User: The target is the DUF551 domain-containing protein from Rhodoblastus acidophilus: MASEWIKLTDRDNGEPIFVNMANALTVQRGNKCSLIWLPTGVDDESTLEVVETPEQIFDLLKLSRAG
The starting antibody Fv, numbered sequentially along each chain: VH: EVQLVESGGGLVQPGGSLRLSCAASGFTLSNYKMHWVRQAPGKGLEWVASILANVNLTYYADSVKGRFTISADTSKNTAYLQMNSLRAEDTAVYYCARGDSVSPFRRRHAFAYWGQGTLVTVSS VL: DIQMTQSPSSLSASVGDRVTITCRASQDIYNRLAWYQQKPGKAPKLLIYSATSLQSGVPSRFSGSRSGTDFTLTISSLQPEDFATYYCQQSSPLSGSYTFGQGTKVEIK

In silico complex, binder last:
């Protein structure tokens, strides 16, 4: 069964973070990071900054959906 | 209590080098983004460099890229700014500032704690 | 790099006046904007973060607002301790830089 969960790396502390990409609004390229926007409505905690590039995130998501 | 104490400022000739230190107390430096901001006499604030010490990730303003290096020694709880190829326009008070925690909790994207600054004068 | 255009460069006001200072970003920075107060010989003090959020310990007469790439700091009733220079600062991670406006000096009339 396909999954929307992928393992990413928090840019600020280098620790793994597991993200349900079904909740992602947009993925943007930043400087030495990617920003994942989550539409939670919670103030400045609505974005994640990860080391993976948008291309790497997409590749991980494609693999997760195939399984 | 959170404190940041800059040191290492002084008079230096153009083309010279100087290393600034920012000694942190009241918190673990590697848990926060750390910044250098300068202010030339009678002028506004200019961001210089930032470091995420835990992952050794650095950022620089274009005006100092290639000449300045930000670093940290987590065992001494201290951030550094190595300034090479100094020019007259680098003359300023240099502030150290603490930004956001590296934790994925609430982030403010702002510099809430600042040191008192250290003066660097570059003149012949 | 993202440029921050702050205006006015200076203003004169009386105690009790409503003061408005603006910053415009050269590109979208979302809500990633802070306001600082600086008095002579002192380090800057954070007033507003995330465009509109009041920093702990800052009086409620200070407020921030955003319209697109235009940002405003308002002091609703100027007090004697508010005569200072004010700076905006962008912190968008899209550029990896932090850019300050040129500052606004608020002086006693």
């Amino acid at each position: 069964m396909a999954s929307e969960w992928i393992k990413l790396t928090d840019r600020d502390n280098g620790e793994p973070i597991f993200v349900n990409m079904a909740n992602a609004l947009t993925v943007q390229r930043g400087n030495k990071c990617s920003l994942i926007w989550l539409p939670t409505g919670v103030d400045d905690e609505s974005t994640l900054e990860v080391v993976e590039t948008p291309e790497q995130i997409f590749d991980l998501l494609k693999l997760s959906r195939a399984g | 209590e959170v404190q940041l104490v800059e040191s290492g400022g002084g008079l230096v000739q153009p083309g010279g080098s100087l290393r600034l230190s920012c000694a942190a107390s009241g918190f673990t430096l590697s848990n926060y983004k750390m910044h250098w901001v300068r202010q030339a006499p009678g002028k506004g604030l200019e961001w210089v460099a930032s470091i995420l010490a835990n992952v050794n990730l650095t950022y620089y303003a274009d005006s100092v890229k290639g000449r300045f290096t930000i670093s940290a020694d987590t065992s001494k709880n201290t951030a550094y700014l190595q300034m090479n190829s100094l020019r007259a326009e680098d003359t300023a008070v240099y502030y150290c500032a603490r930004g956001d925690s590296v934790s994925p909790f609430r982030r403010r994207h702002a510099f809430a704690y600042w040191g008192q600054g250290t003066l660097v004068t570059v003149s012949s | 790099d993202i440029q921050m255009t702050q205006s006015p460069s200076s203003l004169s006001a009386s105690v009790g006046d409503r003061v408005t200072i603006t910053c415009r970003a050269s590109q979208d920075i979302y809500n990633r904007l802070a306001w600082y107060q600086q008095k002579p010989g002192k380090a800057p003090k954070l007033l507003i973060y995330s465009a509109t959020s009041l920093q702990s310990g800052v009086p409620s007469r200070f407020s921030g607002s955003r319209s697109g790439t235009d940002f405003t700091l308002t002091i609703s009733s100027l007090q004697p301790e508010d005569f200072a220079t004010y700076y905006c600062q962008q912190s968008s991670p899209l550029s990896g830089s932090y850019t300050f406006g040129q500052g606004t000096k608020v002086e006693i009339k």

Expert: Every structure here, and every gain, loss or tie in binding, is computed rather than measured.

User: Is binding better after heavy-chain Leu52Tyr, or not?

Expert: Better, as predicted. In CDR-H2, leucine rests against target Asp12. Tyrosine keeps that contact and also packs and hydrogen-bonds with target Arg11, which probably outweighs a lost backbone hydrogen bond from heavy-chain Arg106 to target Glu45. This mutant becomes the running best.

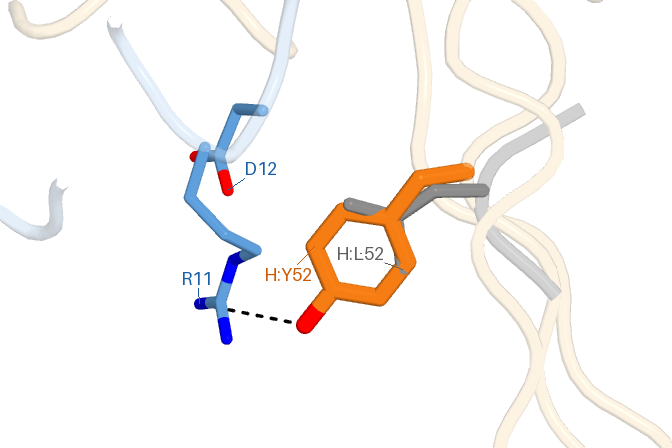
Heavy-chain Leu52Tyr beside target Arg11 and Asp12, with the old side chain gray, the new orange and target residues blue. Each close-up shows one of several predicted models, with close polar atoms joined by dashes; the description keeps to bonds found in a majority of the models.

User: Does light-chain Pro93Arg with Gly96Pro show enhanced affinity over the running best?

Expert: No, predicted affinity is greatly diminished. In CDR-L3, Pro93 lies against target Leu35 and Glu49 and makes a backbone hydrogen bond with target Asn31, which Gly96 only grazes. The mutant has no reliable pose, but moving a rigid proline and removing a flexible glycine could reshape the loop.

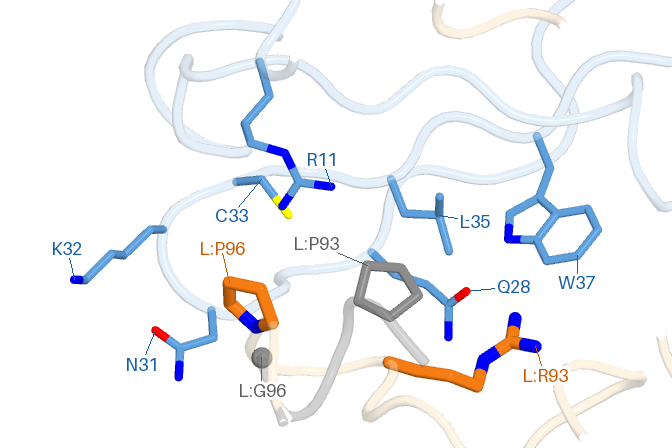
Light-chain Pro93Arg and Gly96Pro, overlaid on the earlier pose, near target Asn31, Leu35 and Trp37.

User: Would heavy-chain Asn54Ser with light-chain Gly96His bind less well than the running best?

Expert: Yes, less well in the prediction. The original residues only brush target Asn13 and Asn31, respectively. The mutant's placement is uncertain, and such faint contacts don't explain the loss.

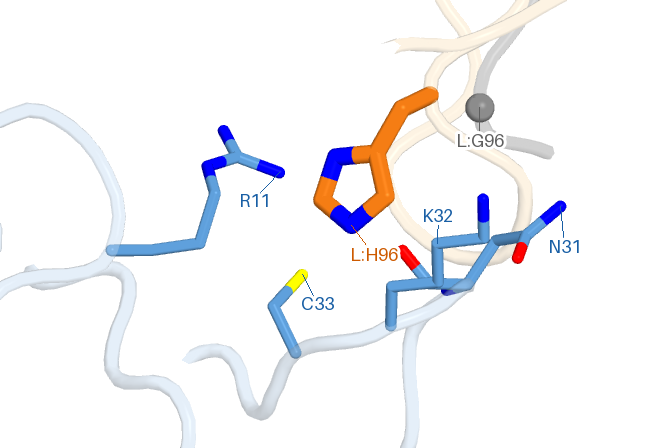
Light-chain Gly96His, overlaid on the earlier pose, near target Asn31, Lys32 and Cys33.

User: Is heavy-chain Tyr52Phe with Tyr59Ile worse at binding than the running best?

Expert: Yes, it is predicted to be far worse, with no dependable pose. Both CDR-H2 tyrosines hydrogen-bond to target Arg11, and Tyr59 also engages target Asn31 and Lys32. Neither new side chain can hydrogen-bond, a plausible cost on this polar patch.

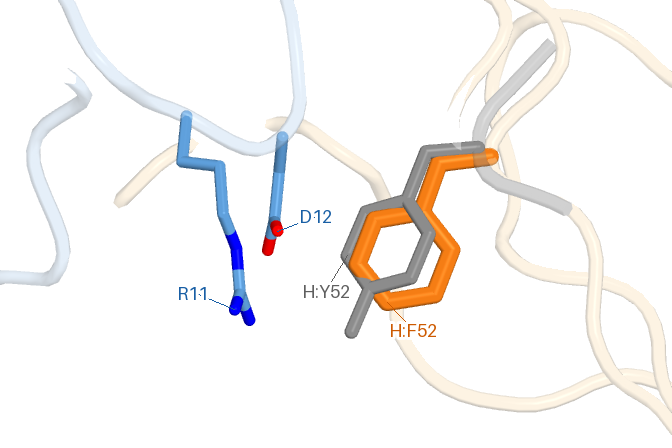
Heavy-chain Tyr52Phe beside target Arg11 and Asp12.

User: Is binding better after heavy-chain Lys33Gln with Ala110Gly, or not?

Expert: Yes, predicted binding is much better. In CDR-H1, Lys33 forms a salt bridge with target Asp12 but sits close to the equally positive target Arg11. Neutral glutamine hydrogen-bonds to Asp12 without that repulsion. This is a likely explanation, though position 110, which has no steady target contact, might contribute through the shape of CDR-H3. Both replacements join the running best.

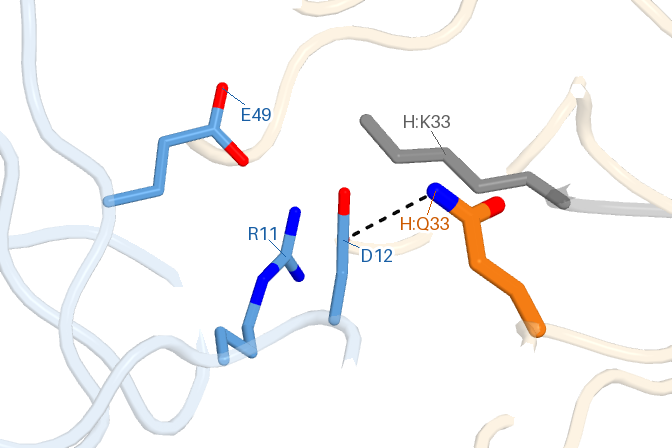
Heavy-chain Lys33Gln with target Arg11, Asp12 and Glu49.

User: Does heavy-chain Tyr52Trp with light-chain Ser95Lys show enhanced affinity over the running best?

Expert: No, computed affinity drops sharply, and no trustworthy pose emerges. Tyr52 sits against target Arg11 and Asp12, while Ser95 bonds through its backbone to target Asn31. Tryptophan's bulk or lysine's charge could be responsible.

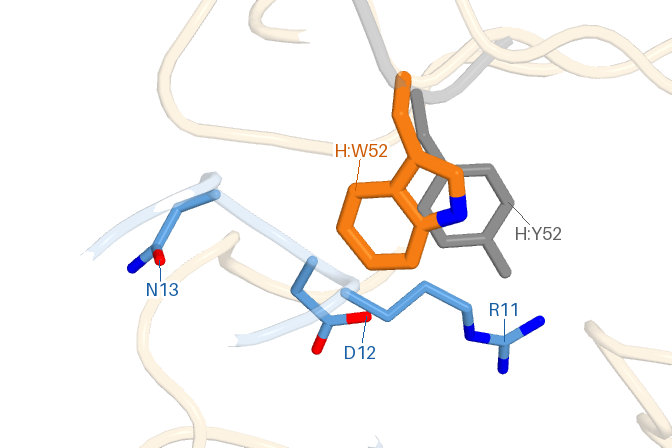
Heavy-chain Tyr52Trp, overlaid on the earlier pose, near target Arg11, Asp12 and Asn13.

User: Would heavy-chain Arg106Met with light-chain Arg32Lys bind less well than the running best?

Expert: Yes, far less well by prediction. Arg106 has no steady contact, and methionine gains some with target Thr47 and Glu49. But in CDR-L1, Arg32 forms salt bridges with target Asp44 and Glu49, and lysine keeps neither. Arginine's reach and broad charged tip may matter more than charge alone. Heavy-chain Gln33 also loses its bond to target Asp12.

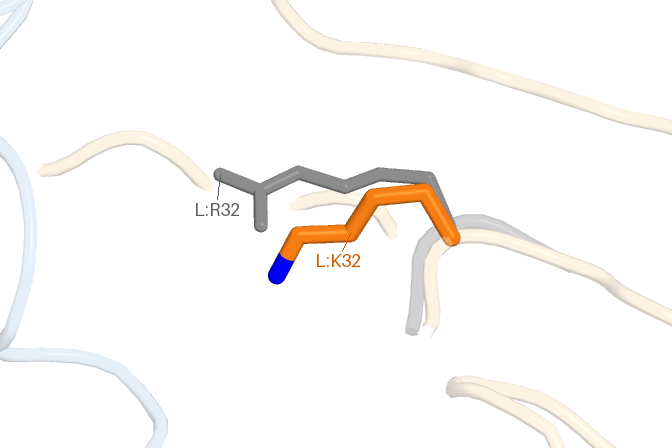
Light-chain Arg32Lys, with the old binder overlaid on the new pose and no target residue near enough to draw.

User: Is heavy-chain Pro104Met with light-chain Pro93Tyr worse at binding than the running best?

Expert: Yes, much worse in the model. Pro104 in CDR-H3 touches target Ile17, and Pro93 touches target Leu35 and Glu49. The mutant's pose is unresolved, but replacing both prolines may loosen two contacting loops.

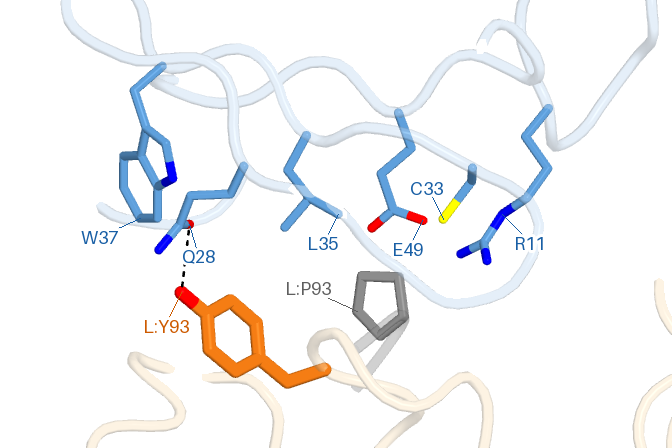
Light-chain Pro93Tyr near target Leu35, Trp37 and Glu49.

User: Is binding better after heavy-chain Tyr52Leu with Val102Ser, or not?

Expert: Better, the prediction says. Tyrosine by now only packs against target Arg11 and Asp12, and the restored leucine covers both plus Asn13. Position 102 has no steady contact either way. Heavy-chain Asn31 gains a hydrogen bond to target Glu15, and heavy-chain Gln33 switches from target Asp12 to the Arg11 backbone. The preference at 52 may depend on its neighbors, or serine may supply the gain. This is the new running best.

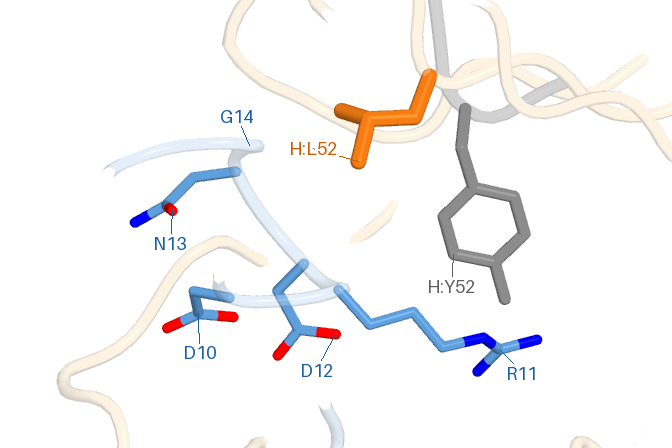
Heavy-chain Tyr52Leu beside target Arg11, Asp12 and Asn13.

User: Does heavy-chain Leu57Glu with Ser101Leu show enhanced affinity over the running best?

Expert: No, modelled affinity is far lower. Leu57 packs against target Lys32, whereas glutamate hardly reaches it and forms no salt bridge despite the opposite charge. Position 101 stays peripheral. Heavy-chain Leu52 and Tyr59 also lose some packing, so a loosened CDR-H2 may be the cause.

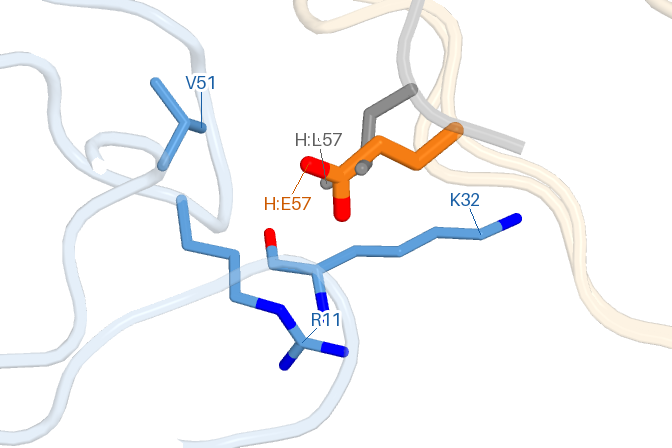
Heavy-chain Leu57Glu near target Arg11, Lys32 and Val51.

User: Would heavy-chain Asn54Thr with light-chain Pro93Leu bind less well than the running best?

Expert: Yes, it is expected to bind much less well. Asn54 now hydrogen-bonds to the backbone of target Asn13 and touches Gly14, and the shorter threonine loses both interactions. Leu93 keeps the backbone bond to target Asn31 but trades Leu35 and Glu49 for Arg11 and Cys33. Either change could hurt.

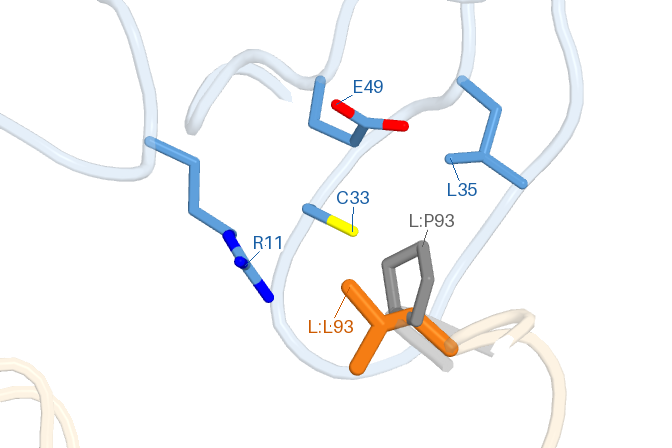
Light-chain Pro93Leu among target Arg11, Cys33, Leu35 and Glu49.

User: Is light-chain Asn31Ile with Ser95Arg worse at binding than the running best?

Expert: Yes, predicted binding is far worse. Isoleucine loses only a glancing contact with target Glu45, and arginine retains the backbone bond to target Asn31. Hydrogen bonds vanish elsewhere, from heavy-chain Asn31 to target Glu15 and light-chain Tyr30 to target Gln28, but the contacts don't readily explain so large a drop.

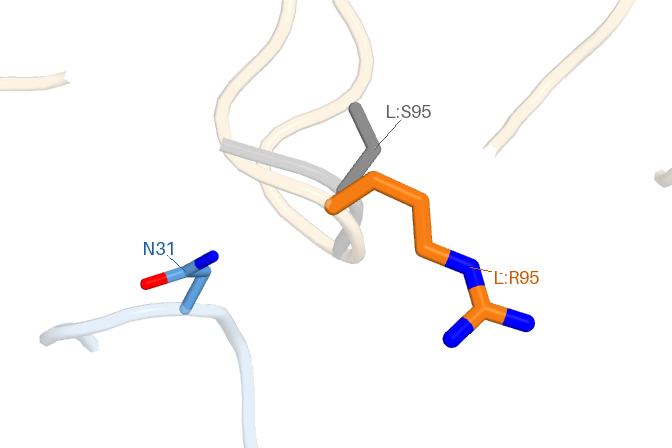
Light-chain Ser95Arg beside target Asn31.

User: Is binding better after heavy-chain Tyr59Gly, or not?

Expert: Not better; it is predicted to be worse. Tyrosine packs against target Arg11, Asn31 and Lys32 and hydrogen-bonds to Arg11 and the Asn31 backbone. Glycine keeps none of this, and as the only replacement it points directly to the tyrosine's value.

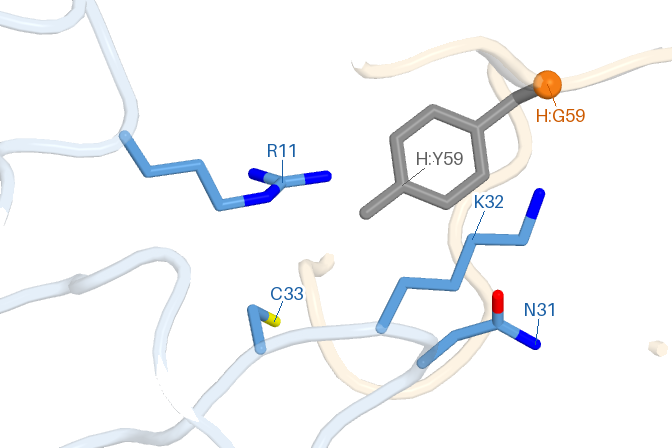
Heavy-chain Tyr59Gly near target Arg11, Asn31 and Lys32.

User: Does heavy-chain Leu52Phe with Pro104Arg show enhanced affinity over the running best?

Expert: No, computed affinity is diminished. Phenylalanine keeps target Arg11 and Asp12 but misses Asn13, and arginine gives up proline's nonpolar contact with target Ile17. Nearby hydrogen bonds also rearrange, so the cause remains unclear.

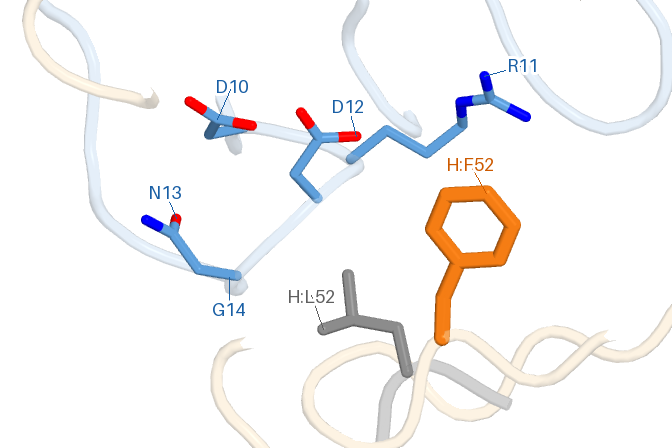
Heavy-chain Leu52Phe beside target Arg11, Asp12 and Asn13.

User: Would heavy-chain Tyr32Gly with light-chain Tyr30His bind less well than the running best?

Expert: No, about as well in the prediction. Heavy-chain position 32 only skims the target either way. Histidine keeps a ring against target Trp37 but loses the hydrogen bond to Gln28, and heavy-chain Asn31 loses its bond to target Glu15. Neither bond seems essential. The running best stays unchanged.

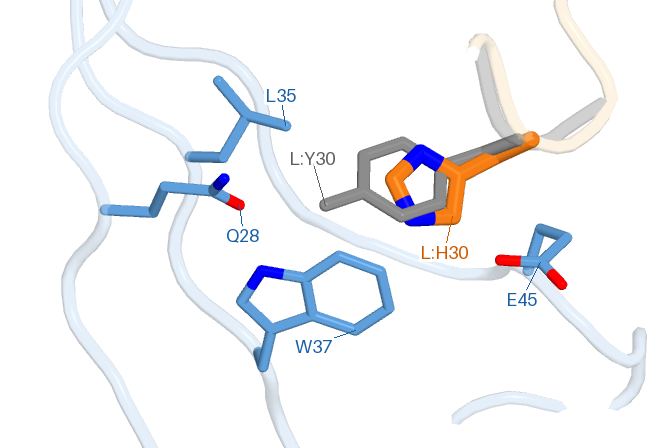
Light-chain Tyr30His near target Gln28 and Trp37.

User: Which design is best overall?

Expert: The one carrying heavy-chain Lys33Gln, Val102Ser and Ala110Gly, with position 52 back at leucine. It has a confidently modelled interface and is predicted to bind far better than the start: VH: EVQLVESGGGLVQPGGSLRLSCAASGFTLSNYQMHWVRQAPGKGLEWVASILANVNLTYYADSVKGRFTISADTSKNTAYLQMNSLRAEDTAVYYCARGDSSSPFRRRHGFAYWGQGTLVTVSS VL: DIQMTQSPSSLSASVGDRVTITCRASQDIYNRLAWYQQKPGKAPKLLIYSATSLQSGVPSRFSGSRSGTDFTLTISSLQPEDFATYYCQQSSPLSGSYTFGQGTKVEIK

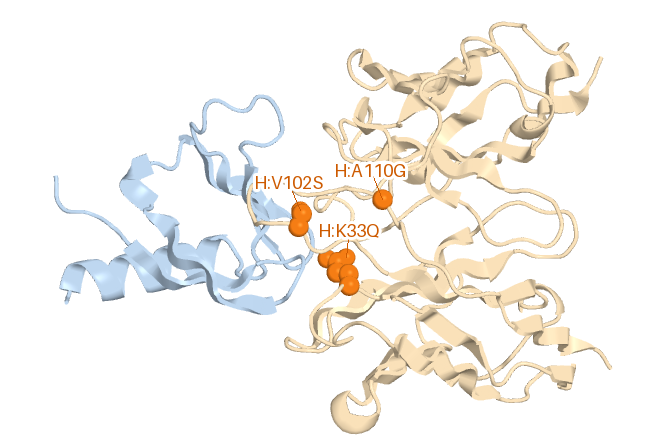
The final complex, target pale blue and binder pale orange, with side chains that differ from the start as orange spheres.

User: What does this target want from a binder?

Expert: Around target Arg11 to Asn13, the predictions favor a neutral hydrogen-bonding side chain at heavy-chain 33, leucine or, depending on context, tyrosine at 52, and asparagine at 54. Heavy-chain Tyr59 spans target Arg11, Asn31 and Lys32, with heavy-chain Leu57 packing alongside. Acidic residues pair with arginines: target Asp10 and Asp12 with the untested heavy-chain Arg107, and target Glu49 with light-chain Arg32. Nonpolar spots take compact side chains or rings: heavy-chain Pro104 on target Ile17, light-chain Pro93 and Leu94 on target Leu35, and light-chain Tyr30 or histidine on target Trp37.

The predictions disfavor stripping away heavy-chain Tyr59. Since the other evidence comes from paired replacements, they argue more tentatively against lysine at heavy-chain 33 or light-chain 32, replacing the contacting prolines, and larger residues at light-chain 95 and 96.